# A helical minibinder on a putative Se/S carrier protein

The binder covers a surface of mixed character: an edge of beta strands, a neighbouring helix and short loops, with a nonpolar centre and charges at the rim. This surface belongs to a putative Se/S carrier protein-like domain-containing protein from Clostridiaceae.

Target sequence: MEEYVFITFDSTNFALQAEDYLKKNNFSVTIIPTPREVTQSCGLSIRLNSAGIDEVKEIIGTQKIKIKSIYFLKKENGFKKIEEVKLS

Starting binder, 91 residues: DNYALEKLDIALENDEEFELDEGWKDEKIQEKLIKRLKKLIKKGKYLDRSYEFLILLRQYVSEFYKKRVNKLLIKAEEKIKKQKEKEKANN

Co-folded model of the target and the binder:
């Protein structure tokens, strides 16, 4: 079973700026291709390796990074489920 | 003499998933892959797939190559957006 949170962006630049900010603030993150099920976003996303949704929401509130959406992905036995996390 | 470049070309031509190759950890092979992708992006070939490959390769490269990969990602995205805008304008 594999599950993680990933963040999508409106542009590659926003994603790269977010990666830099998150790494400087000691979050473990990985740049990944945006899952193909997610449309209308830039093809670059950030996977959270060790941070939870609550920490990300707090950072978004500071307006230091600009994101489009947050998703939760669960992958088990070939089944994949992707759900958008509401920010409000 | 190196399988990583051949695997890239085959995956692009056949629209197959990219497979991790031990050569992605080799700096000489990384350089060849980046140069190949730069050429493809310049020609406007396989833009979406080249973008995807660069994201995957980026995980294995040093900070020096990461800067080059970032520039190529931005360039590829610009061309992808221009291509989509042109398609909308023709409707």
């Amino acid at each position: 079973m594999e599950e993680y949170v990933f963040i999508t962006f409106d542009s590659t630049n926003f994603a790269l700026q977010a990666e830099d900010y998150l790494k400087k603030n000691n979050f473990s993150v990985t740049i990944i291709p945006t899952p193909r099920e997610v449309t209308q976003s830039c093809g670059l996303s950030i996977r959270l390796n060790s941070a939870g949704i609550d920490e990300v929401k707090e950072i978004i509130g500071t307006q230091k990074i600009k994101i489009k959406s947050i998703y939760f992905l669960k992958k088990e036995n070939g089944f994949k489920k992707i759900e958008e996390v509401k920010l409000s | 003499d190196n399988y990583a470049l051949e695997k890239l070309d085959i995956a692009l031509e056949n629209d197959e998933e990219f497979e991790l190759d031990e050569g992605w950890k080799d700096e000489k092979i990384q350089e060849k892959l980046i140069k190949r992708l730069k050429k493809l992006i310049k020609k406007g070939k396989y833009l979406d797939r080249s973008y995807e490959f660069l994201i995957l390769l980026r995980q294995y490269v040093s900070e020096f190559y990461k800067k080059r990969v970032n520039k190529l990602l931005i360039k590829a995205e610009e061309k992808i957006k221009k291509q989509k805008e042109k398609e909308k304008a023709n409707n």

The binder's third helix lies along target residues Thr30 to Pro33 and Leu44, while its fourth meets target Thr12 and Leu16. All structures and binding effects described here are inferred by computation, and none is measured. Each variant is made from, and compared with, the best design so far, called the parent.

## Valine 69 to isoleucine

Binder Val69, in helix 4, has no lasting contact with the target. With isoleucine, the variant is predicted to bind more tightly and becomes the parent. Ile69 also stays off the target, so contacts do not explain the gain; the extra methyl group may improve the binder's own packing.

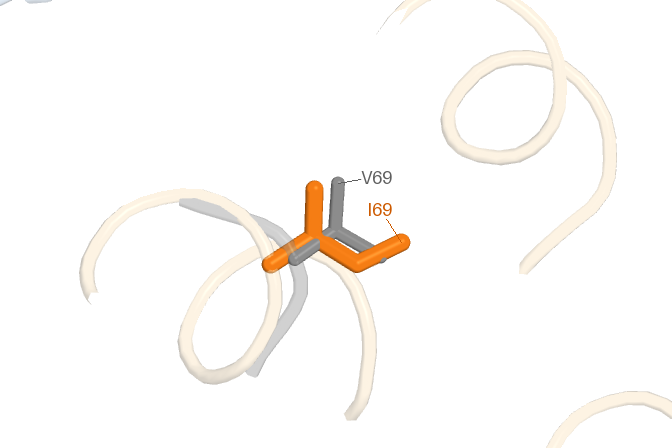
Valine 69 to isoleucine, with no target residue near enough to draw; close-ups show old side chains in gray, new ones in orange and target residues in blue. Throughout, dashed lines are the polar contacts of just the one model drawn; the text goes by what most predictions agree on, which may be fewer bonds.

## Lysine 25 to phenylalanine

Binder Lys25 sits in a loop, clear of the target. Computed binding is essentially unchanged by the swap, and the parent stays. Phe25 makes no steady contact either, which probably explains why such different chemistry matters so little.

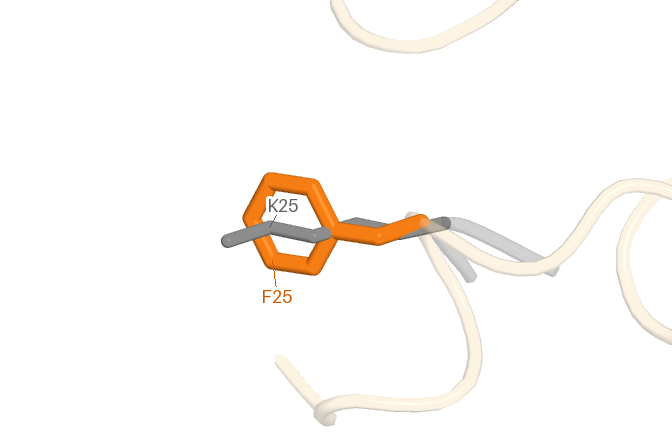
Lysine 25 to phenylalanine, with no target residue in range.

## Isoleucine 55 to alanine, isoleucine 74 to leucine, glutamate 85 to alanine

Binder Ile55, in helix 3, rests against target Ile31, Ile32, Pro33 and Leu44. In helix 4, Ile74 meets target Thr12, Asn13 and Leu16, while Glu85 has no partner. The variant is superior by the score, and all three swaps are carried forward.

Ala55 touches only Pro33, Leu74 keeps the same three neighbours, and Ala85 stays clear. Binder Arg58 now reaches target Ile31 and binder Leu73 reaches target Leu44, though binder Glu77 leaves target Ser11. A smaller residue at 55 may let the helices settle closer, but no single swap can be credited.

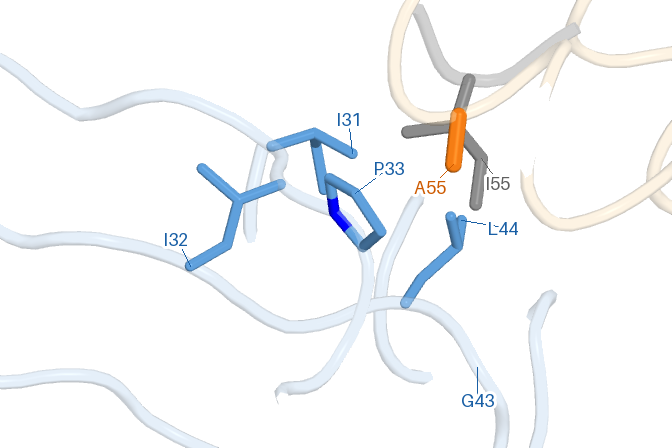
Isoleucine 55 to alanine, with target Ile31, Ile32, Pro33, Gly43 and Leu44.

## Glutamate 52 to glycine, alanine 55 to valine, leucine 74 to isoleucine

Binder Glu52, in helix 3, forms a salt bridge with target Arg36; Ala55 touches target Pro33, and Leu74 lies against target Thr12, Asn13 and Leu16. This variant ranks lower and is set aside.

Gly52 only grazes Pro33, Val55 adds target Ile32, and Ile74 misses Leu16. Binder Arg58 and Gln59 lose their nonpolar contacts with the target strand, although Glu77 regains target Ser11 and Arg49 moves away from the like-charged target Arg36. The lost salt bridge and glycine's poor helix propensity are plausible costs.

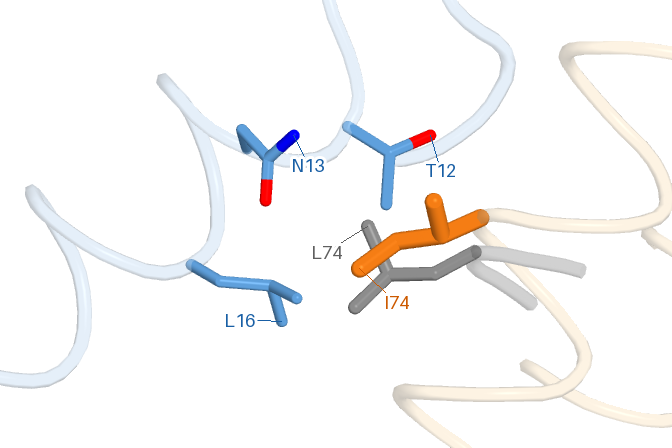
Leucine 74 to isoleucine, with target Thr12, Asn13 and Leu16.

## Leucine 57 to alanine

Binder Leu57 lies in helix 3 without steadily touching the target. Computed binding goes down with alanine, so leucine stays. Ala57 makes no contact either; perhaps the larger side chain supports the fold that presents the binding helices.

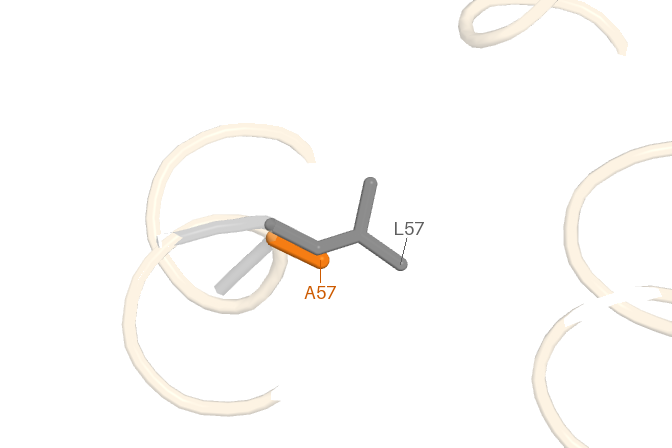
Leucine 57 to alanine, with no target residue close enough to show.

## Alanine 55 to tyrosine

Binder Ala55 sets its methyl group against target Pro33. The tyrosine variant is far less likely to bind, by the model, and is dropped. It cannot be placed reliably on the target, suggesting that an aromatic ring is too bulky where helix meets strand.

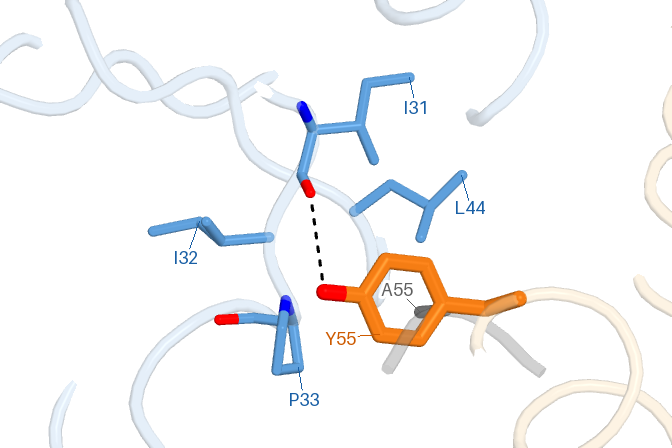
Alanine 55 to tyrosine, with target Ile31, Ile32, Pro33 and Leu44.

## Glutamate 17 to proline

From a binder loop, Glu17 leans on target Arg36 and forms a salt bridge with target Lys80. The variant ranks about level with the parent, which is kept. Pro17 loses both contacts, so they seem to contribute little, as is common for exposed ion pairs.

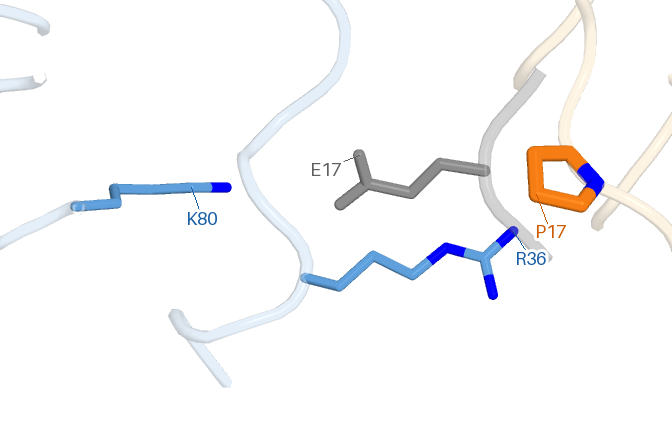
Glutamate 17 to proline, with target Arg36 and Lys80.

## Alanine 55 to isoleucine, leucine 56 to threonine, asparagine 70 to isoleucine

Binder Ala55 and Leu56 both touch target Pro33, and Asn70, in helix 4, meets target Leu16. The variant is predicted to bind much more weakly and is discarded.

Ile55 reaches Pro33 and target Leu44, and Ile70 keeps Leu16, but Thr56 loses contact. Binder Arg58 and Gln59 part from target Ile31 and Thr30, and binder Lys66 moves away from target Lys23. More bulk at 55 with less nonpolar surface at 56 may unseat helix 3, though the three effects cannot be separated.

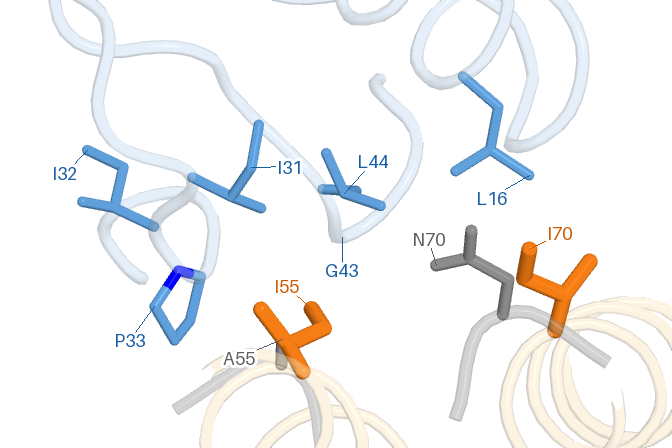
Alanine 55 and asparagine 70 to isoleucine, with target Leu16, Ile31, Ile32, Pro33 and Leu44.

## Glutamate 52 to tyrosine, glutamate 63 to lysine, leucine 74 to alanine

Binder Glu52 pairs with target Arg36, Glu63 in helix 4 brushes target Lys23, and Leu74 covers target Thr12, Asn13 and Leu16. By the score, the variant is inferior, and the parent stands.

Tyr52 trades the salt bridge for contact with target Pro33, Lys63 has no partner, and Ala74 only skims Thr12. The lost charge pair, the uncovered helix surface or both may be responsible.

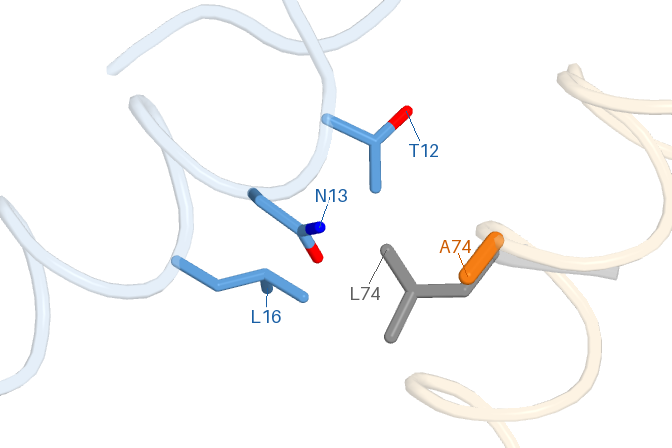
Leucine 74 to alanine, with target Thr12, Asn13 and Leu16.

## Aspartate 15 to histidine

Binder Asp15, in a loop, holds target Arg36 through a salt bridge and a backbone hydrogen bond. Predicted binding hardly moves, and the swap is not kept. His15 loses both interactions, but binder Glu17 forms its own salt bridge with Arg36 and may compensate.

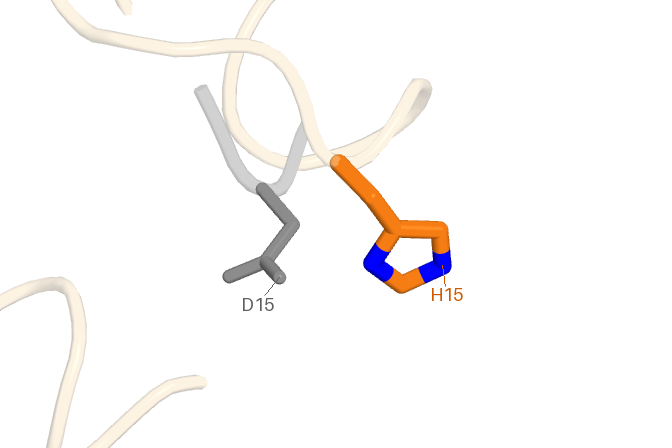
Aspartate 15 to histidine, with the old binder laid onto the new pose and no target residue near enough to draw.

## Glutamate 52 to leucine, glutamine 59 to histidine, leucine 74 to arginine

Binder Glu52 pairs with target Arg36, Gln59 in helix 3 rests on target Thr30, and Leu74 sits against target Thr12, Asn13 and Leu16. Computed binding falls sharply, leaving the parent in place.

Leu52 touches target Pro33 but cannot form the salt bridge, and His59 makes only glancing contact with Thr30. Arg74 hydrogen-bonds to Asn13, probably a poor exchange for leucine's nonpolar fit, although any of the swaps could contribute.

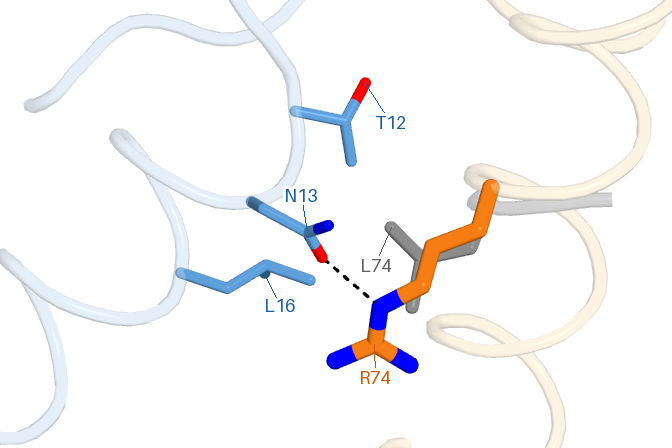
Leucine 74 to arginine, with target Thr12, Asn13 and Leu16.

## Tyrosine 51 to glutamine, alanine 55 to phenylalanine, lysine 81 to glutamine

Binder Tyr51, in helix 3, hydrogen-bonds to target Thr12 and lies against target Gly43 and Leu44. Ala55 touches target Pro33, and Lys81, in helix 4, has no partner. The variant ranks far lower and is dropped.

No dependable binding arrangement emerges. Since tyrosine alone at 55 has the same effect, phenylalanine there could be sufficient, so the cost of losing Tyr51 remains unknown.

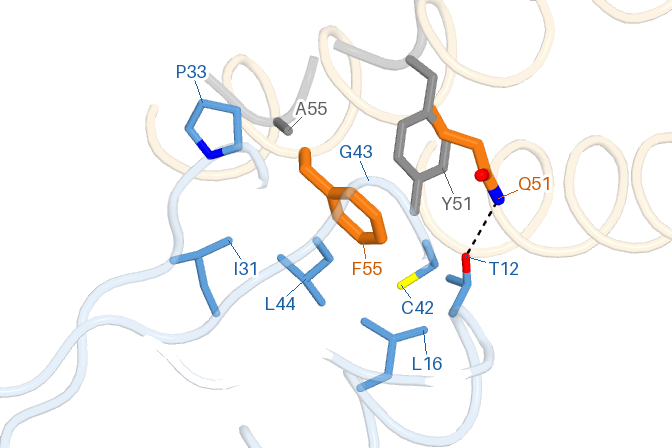
Alanine 55 to phenylalanine and tyrosine 51 to glutamine, with target Thr12, Ile31, Pro33, Gly43 and Leu44.

## Glutamate 17 to aspartate, glutamate 52 to aspartate, glutamate 77 to leucine

Binder Glu17 contacts target Arg36 and Lys80, and Glu52 pairs with Arg36. Glu77, in helix 4, hydrogen-bonds to both the backbone and side chain of target Thr12. The model finds this variant much less likely to bind, and the parent is retained.

Its position on the target is too uncertain to read contacts. Leucine cannot supply Glu77's hydrogen bonds, and the shorter Asp52 may fall short of Arg36; either could matter.

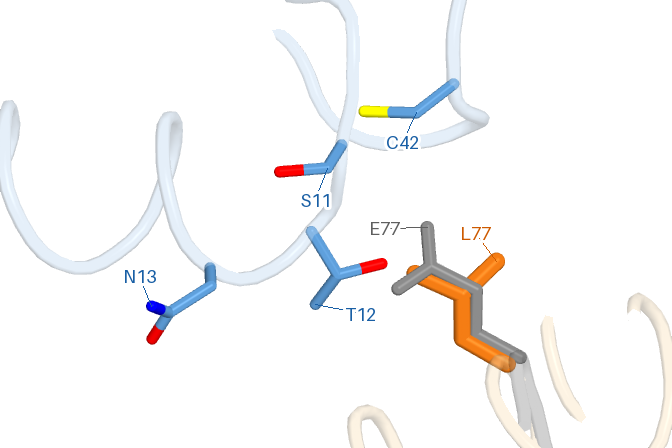
Glutamate 77 to leucine, with the variant laid onto the earlier design's pose beside target Ser11, Thr12, Asn13 and Cys42.

## Glutamine 59 to glutamate

Binder Gln59 rests on target Thr30. The variant is about equal by the score, so glutamine stays. The similarly shaped Glu59 keeps that contact but brings its charge near target Glu19. Binder Arg58 loses target Ile31 and Leu74 loses target Leu16, suggesting that neither contact is decisive.

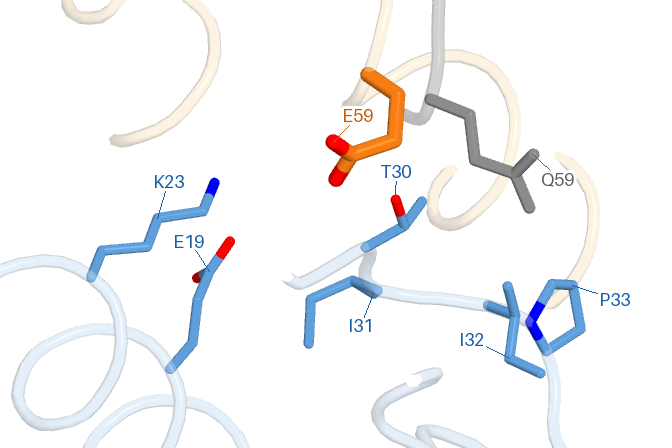
Glutamine 59 to glutamate, with target Glu19, Lys23 and Thr30 to Pro33.

## Lysine 66 to isoleucine

Binder Lys66, in helix 4, lies near the like-charged target Lys23. Computed binding holds steady, and the parent is unchanged. Ile66 removes that pairing without adding a contact; any repulsion was probably mild and screened by water.

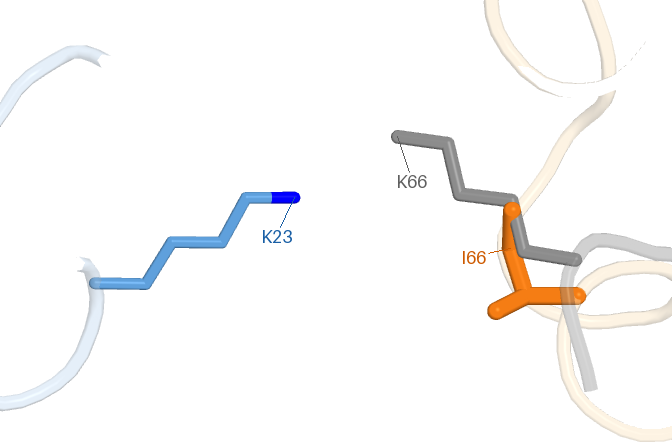
Lysine 66 to isoleucine, with target Lys23.

## Glutamate 17 to aspartate

Binder Glu17 touches target Arg36 and pairs with target Lys80. The variant ranks much as the parent does and is not adopted. Asp17 loses the salt bridge and only grazes Arg36. This agrees with the proline result and points to positions 52 and 77 in the earlier triple swap.

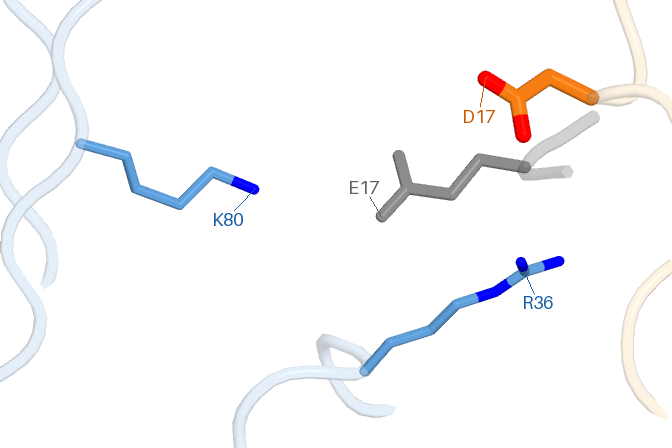
Glutamate 17 to aspartate, with target Arg36 and Lys80.

## What this target wants from a binder

The best design carries Ala55, Ile69, Leu74 and Ala85. It is predicted to bind more tightly than the start, with a confidently modelled interface.

Final sequence: DNYALEKLDIALENDEEFELDEGWKDEKIQEKLIKRLKKLIKKGKYLDRSYEFLALLRQYVSEFYKKRINKLLLKAEEKIKKQKAKEKANN

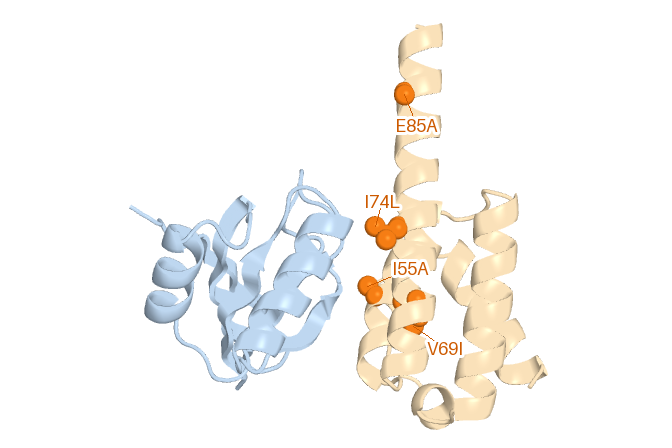
The final complex, with the target in pale blue, the binder in pale orange and side chains that differ from the start as orange spheres.

The predictions favor a close fit of helix 3 against the target strand, with small Ala55 and nonpolar Leu56 at target Pro33. On helix 4 they favor leucine at 74, facing target Thr12, Asn13 and Leu16. Glutamates appear useful at 52, for target Arg36, and at 77, for target Thr12. These preferences rest largely on combined swaps. Binder Tyr51 at target Thr12 and Leu44, and binder Arg58 paired with target Glu19, also carry the modelled interface, though neither is tested alone.

Away from the target, single swaps favor Ile69 and Leu57, while positions 15, 17, 25, 59 and 66 tolerate the changes tried. The predictions argue against shortening Leu57, against combinations that strip the charge pair at 52 or the hydrogen bonds at 77, and most clearly against an aromatic ring at 55.